# Mutating a minibinder against Rus Holliday junction resolvase

The starting design is a 66-residue minibinder that rests two strands and two loops against a mostly β-sheet surface of the Rus Holliday junction resolvase from an uncultured Caudovirales phage.

Target sequence: MTFMVQFPIDANPVPKGRPKFSKIGGFVRTYTPRKTSDYETIVRETAKQAMGPTEVLETPVAVYLYIRLPIPKSYPKKRLEACLRGLERPIKKPDIDNLAKSVLDGLNGVVYVDDGQIVSLHVTKVYSSAPGVDVLIKEELP

Starting design: QNLDEEYLAMLIVLMKDGSPRPVFATITRRRANRIRRAIEKGDLVPVTFPDGTVRDVVIVGLELLN

On the binder's second strand, Phe24 hydrogen-bonds through its backbone to target Gln6 and packs against Gln6, Tyr64 and Leu136. Binder Pro22 meets target Tyr66 and Asp134, while Arg21 forms salt bridges with target Asp10 and Asp134, beside the like-charged Arg68. From the first strand, Leu8 contacts target Tyr64, Leu136 and Lys138. Loop residues Pro50 and Leu65 lean on target Gln6 and Tyr64, respectively.

All structures and outcomes here are computed, not measured, and reflect how a structure prediction model rates each interface. Mutations are always in the binder, and each candidate is compared with its parent, the best design so far.

## Met10→Arg, Pro50→Ser, Val58→Leu, Leu65→Ile

Problem: What follows from one first-strand mutation and three in loops?

Solution: The candidate underperforms badly in silico and is dropped. It has no reliable pose to inspect. Disturbing the loop contacts with target Gln6 and Tyr64 may contribute, but no single mutation can be blamed.

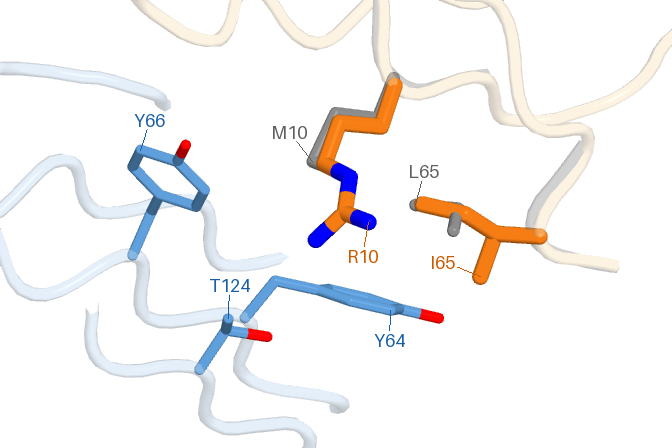
Leu65→Ile and Met10→Arg near target Tyr64 and Tyr66, with old side chains gray, new ones orange and target residues blue. Here and below, any dashes link polar atoms that lie close in one sampled model; the discussion ignores those that don't recur across predictions.

## Arg21→Trp

Problem: How does an aromatic side chain fare at this second-strand position?

Solution: In silico, it falls far below the parent. Arginine pairs with target Asp10 and Asp134, whereas the tryptophan variant cannot be placed with confidence. A bulky, rigid ring probably fits poorly in this charged patch.

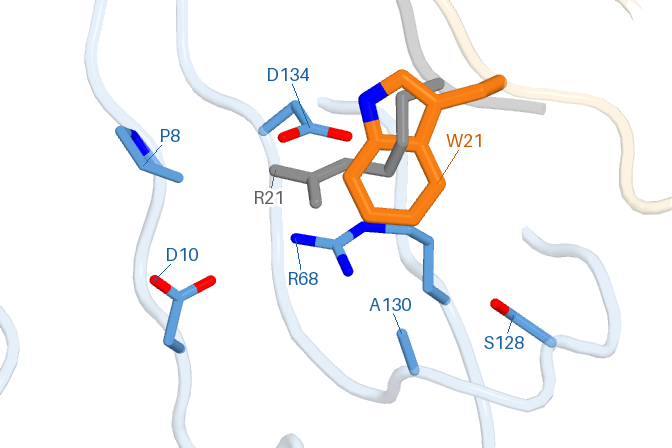
Arg21→Trp near target Asp10, Arg68 and Asp134.

## Leu8→Ile, Met10→Trp, Ser19→Tyr, Phe24→Leu

Problem: What happens when the first two strands change together?

Solution: The parent far outperforms this candidate in silico, and no dependable pose emerges. Leu8 and Phe24 both cover target Tyr64 and Leu136, so reshaping them may spoil the fit, though the added bulk at 10 and 19 could also matter.

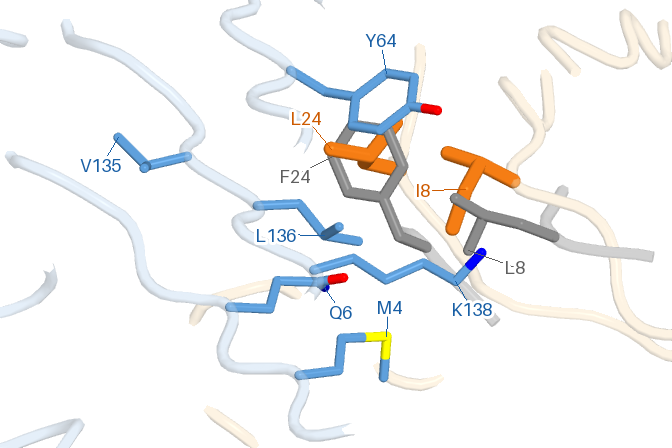
Phe24→Leu and Leu8→Ile near target Gln6, Tyr64 and Leu136.

## Leu65→Gly

Problem: What does removing this loop side chain do?

Solution: The candidate underperforms in silico. Leucine lies against target Tyr64, while glycine makes no lasting contact, suggesting that nonpolar cover for the ring is useful.

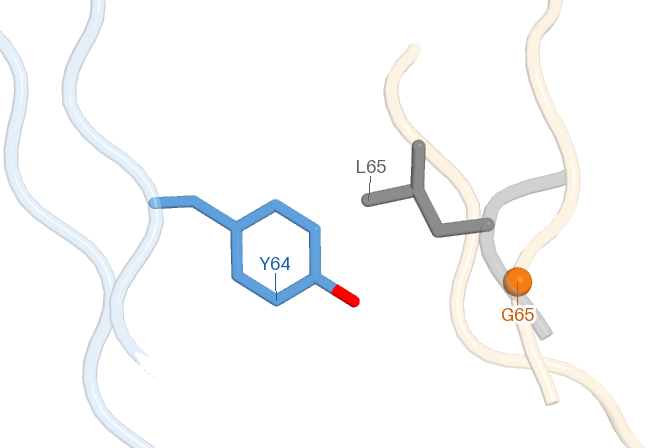
Leu65→Gly near target Tyr64.

## Phe24→Trp

Problem: How does a larger ring fare here on the second strand?

Solution: It outperforms the parent in silico and is carried forward. Tryptophan keeps the backbone bond and the packing on target Gln6, Tyr64 and Leu136, and also reaches Asp134 and Val135. Its broader face likely buries more of the sheet.

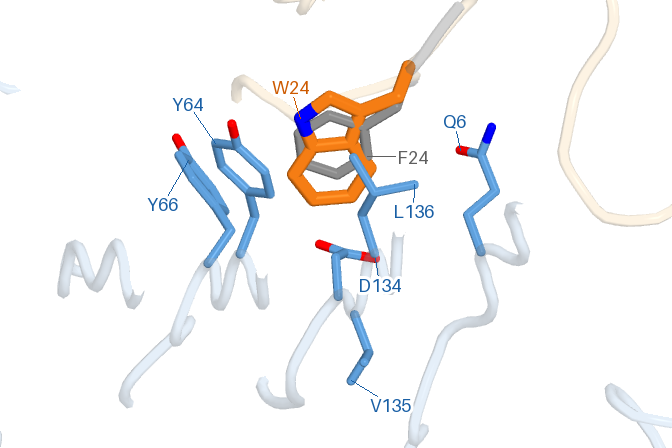
Phe24→Trp near target Gln6, Tyr64, Asp134, Val135 and Leu136.

## Pro20→Arg

Problem: What comes of a long, charged side chain early in the second strand?

Solution: This candidate outperforms in silico and becomes the parent. Proline only grazes target Tyr66 and Leu84. Arginine packs against Arg85 in a target helix and hydrogen-bonds to its backbone, while binder Trp24 gains contact with target Tyr66. Longer reach plausibly helps despite the like charges.

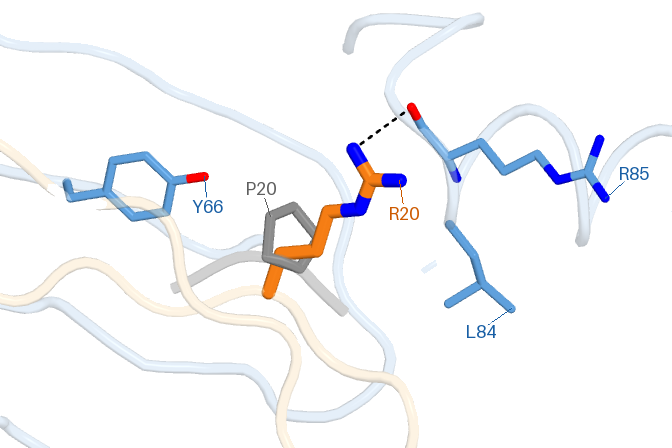
Pro20→Arg near target Tyr66, Leu84 and Arg85.

## Asp17→Leu, Ser19→Thr, Arg21→Met, Val23→Gly

Problem: What if the second strand and its preceding loop both change?

Solution: The result underperforms severely in silico, with no trustworthy pose. Of the old residues, only Arg21 does more than brush the target. Methionine cannot form its salt bridges and glycine may loosen the strand, but these effects cannot be separated.

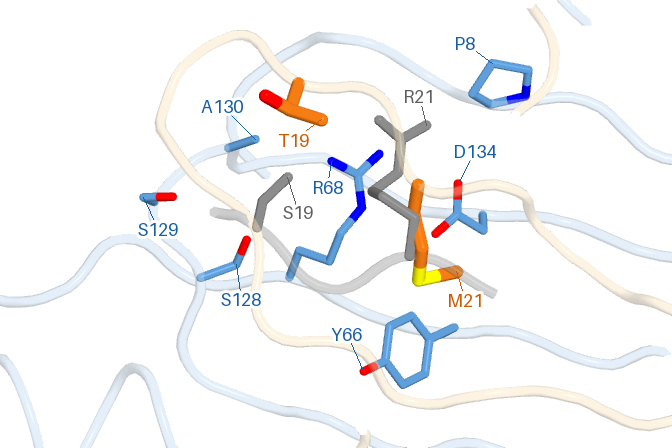
Arg21→Met and Ser19→Thr near target Arg68, Ser129 and Asp134.

## Pro22→Leu

Problem: How does leucine compare with this second-strand proline?

Solution: Leucine underperforms by a wide margin in silico. It still meets target Tyr66 and Asp134 and adds a backbone hydrogen bond to Asp134. However, binder Leu8 and Ile12 lose target Tyr64 and Tyr66, respectively, and Arg20 loses its bond to target Arg85. The larger side chain may push the surfaces apart.

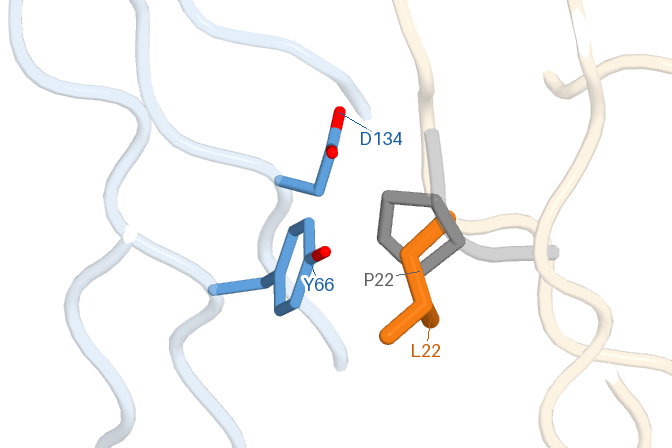
Pro22→Leu near target Tyr66 and Asp134.

## Met10→Trp, Ile12→Met, Val23→Asn, Pro50→Tyr

Problem: What do three strand mutations and a loop tyrosine yield?

Solution: Together they underperform in silico. Trp10 packs more fully against target Tyr66 and Tyr50 adds target Pro8, while positions 12 and 23 keep their contacts. Binder Trp24 loses Tyr66, but the contacts do not clearly explain the decline.

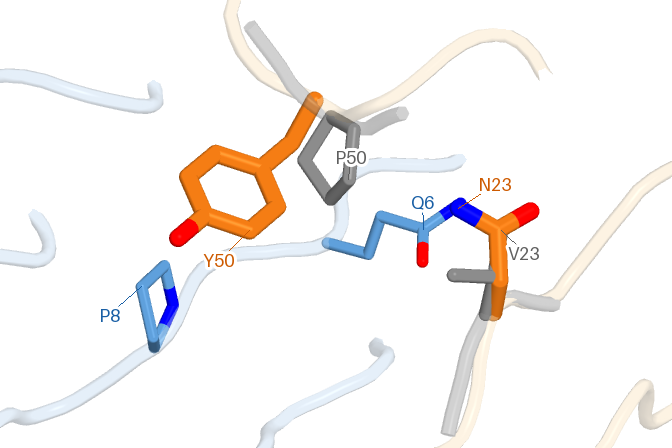
Pro50→Tyr and Val23→Asn near target Gln6 and Pro8.

## Asn66→Asp

Problem: Does an acidic side chain at the binder's C-terminus matter?

Solution: The candidate roughly matches the parent in silico and is not kept. Neither residue steadily touches the target.

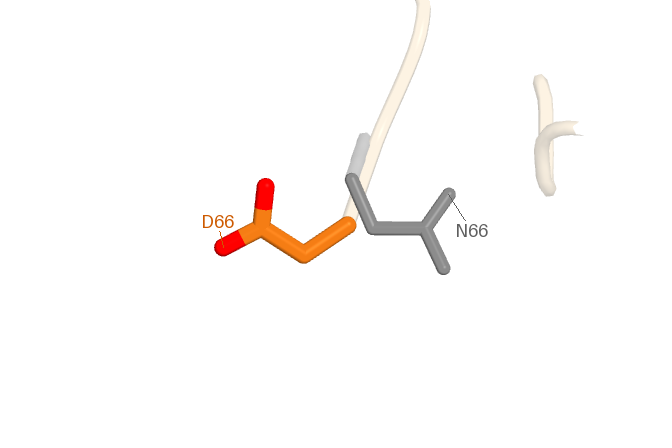
Asn66→Asp, with no target residue close enough to draw.

## Ile59→Val

Problem: What does trimming this loop side chain do?

Solution: Performance in silico hardly moves, so the parent stays. Both residues lie off the interface.

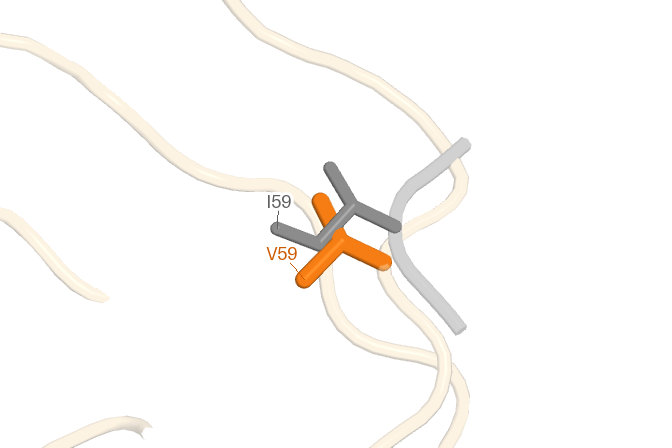
Ile59→Val, with no target residue in drawing range.

## Pro22→Ala, Val23→Arg, Thr26→Leu, Pro50→Lys

Problem: How do three second-strand mutations fare alongside a loop lysine?

Solution: They underperform the parent in silico. Ala22 gains a backbone bond to target Asp134, and Arg20 bonds to the backbone of target Leu84. Yet Lys50 only skims target Gln6, Leu26 loses a faint touch on target Met4, and Arg21 loses its bridge to Asp134. The losses may together outweigh the gains.

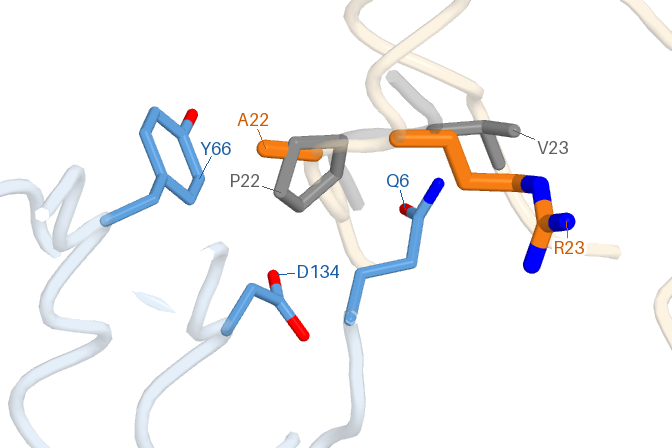
Pro22→Ala and Val23→Arg near target Gln6, Tyr66 and Asp134.

## Asp4→Tyr

Problem: What does an aromatic residue do in the N-terminal loop?

Solution: Candidate and parent are about level in silico, and Asp4 stays. Neither side chain holds a target contact.

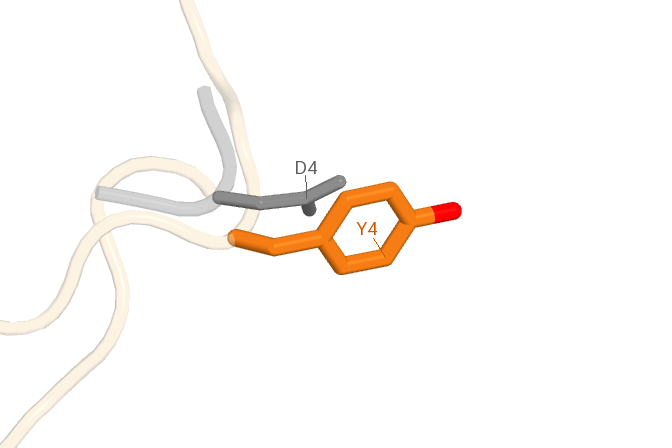
Asp4→Tyr, with no target residue near enough to show.

## Trp24→Phe

Problem: With Arg20 present, what happens on restoring phenylalanine?

Solution: The reversal underperforms in silico, so Trp24 remains. The backbone bond survives, but contacts with target Tyr66, Asp134 and Val135 disappear, supporting the idea that ring area matters here.

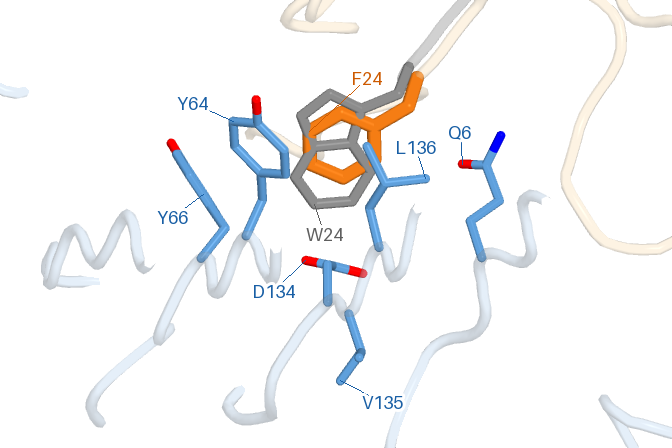
Trp24→Phe near target Tyr66, Asp134 and Val135.

## Ser19→Ala, Arg21→Gly, Pro22→Ala, Val23→Leu

Problem: What results from four closely spaced second-strand mutations?

Solution: The candidate about ties the parent in silico and is not adopted. Gly21 gives up both salt bridges, and Trp24 loses target Tyr66. Meanwhile Ala19 packs on target Ala130, and Ala22 and Arg20 gain hydrogen bonds to target Asp134 and Leu84, respectively. These may compensate, and the salt bridges appear dispensable in this setting.

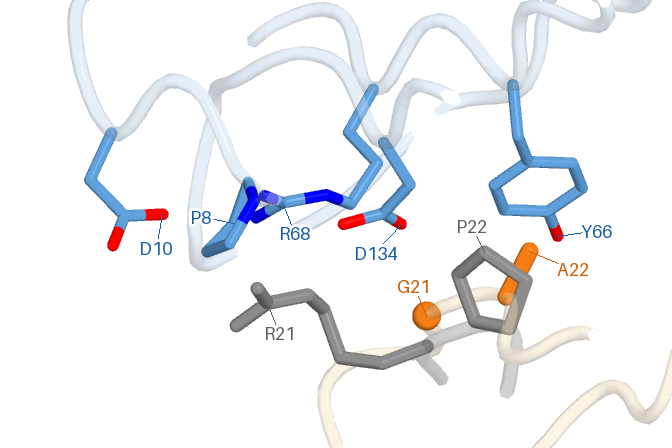
Arg21→Gly and Pro22→Ala near target Asp10, Tyr66, Arg68 and Asp134.

## Arg20→Trp, Pro22→Ala, Thr26→Val, Gly61→Glu

Problem: How do three second-strand mutations combine with one on the fifth strand?

Solution: The combination outperforms the parent in silico, and all four are kept. Trp20 trades arginine's hydrogen bond for packing across target Arg85 and Gly86. Ala22, which has the amide hydrogen that proline lacks, makes a backbone bond to target Asp134. Val26 still only brushes target Met4, and Glu61 stays off the interface. Elsewhere, Pro50 gains target Pro8, while Arg21 loses its bridge to target Asp134 and Trp24 loses target Tyr66. No single mutation can take the credit.

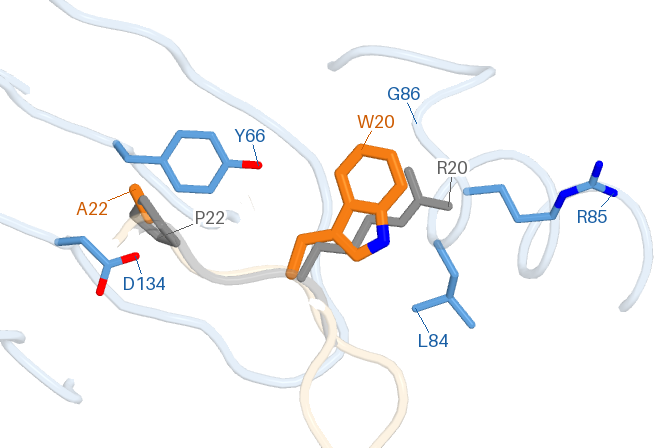
Arg20→Trp and Pro22→Ala near target Tyr66, Arg85, Gly86 and Asp134.

## What this target wants from a binder

The best design carries Pro20→Trp, Pro22→Ala, Phe24→Trp, Thr26→Val and Gly61→Glu. It far outperforms the start in silico, with a confidently predicted interface.

Final design: QNLDEEYLAMLIVLMKDGSWRAVWAVITRRRANRIRRAIEKGDLVPVTFPDGTVRDVVIVELELLN

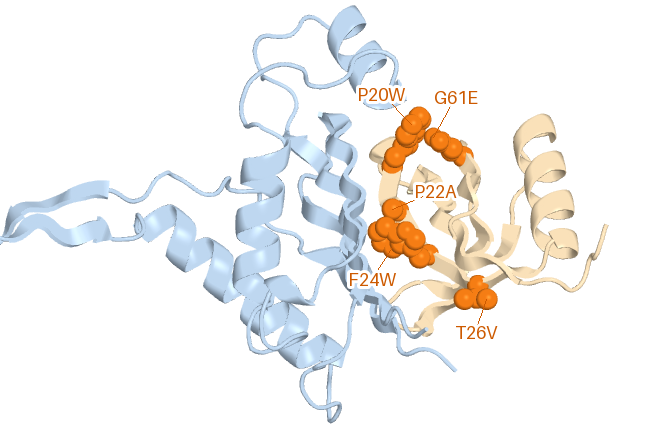
The final complex, with the target pale blue, the binder pale orange and side chains that differ from the start as orange spheres.

The predictions favor an interface centered on the binder's second strand. The clearest preference is tryptophan at 24, spread over the target sheet around Tyr64 and Leu136. Position 20 favors a side chain large enough to reach target Arg85. Position 22 appears to need a compact one, although alanine is only tested in combinations, with mixed results. Arginine suits position 21 near target Asp10, but its salt bridges do not seem essential.

Around this center, the favored design keeps nonpolar Leu8, Ile12 and Leu65 against the target's Tyr64 and Tyr66 patch, and Pro50 against target Gln6 and Pro8. The predictions argue against tryptophan at 21, leucine at 22 and glycine at 65, while the mutations tried off the interface at 4, 59 and 66 leave predicted binding about the same.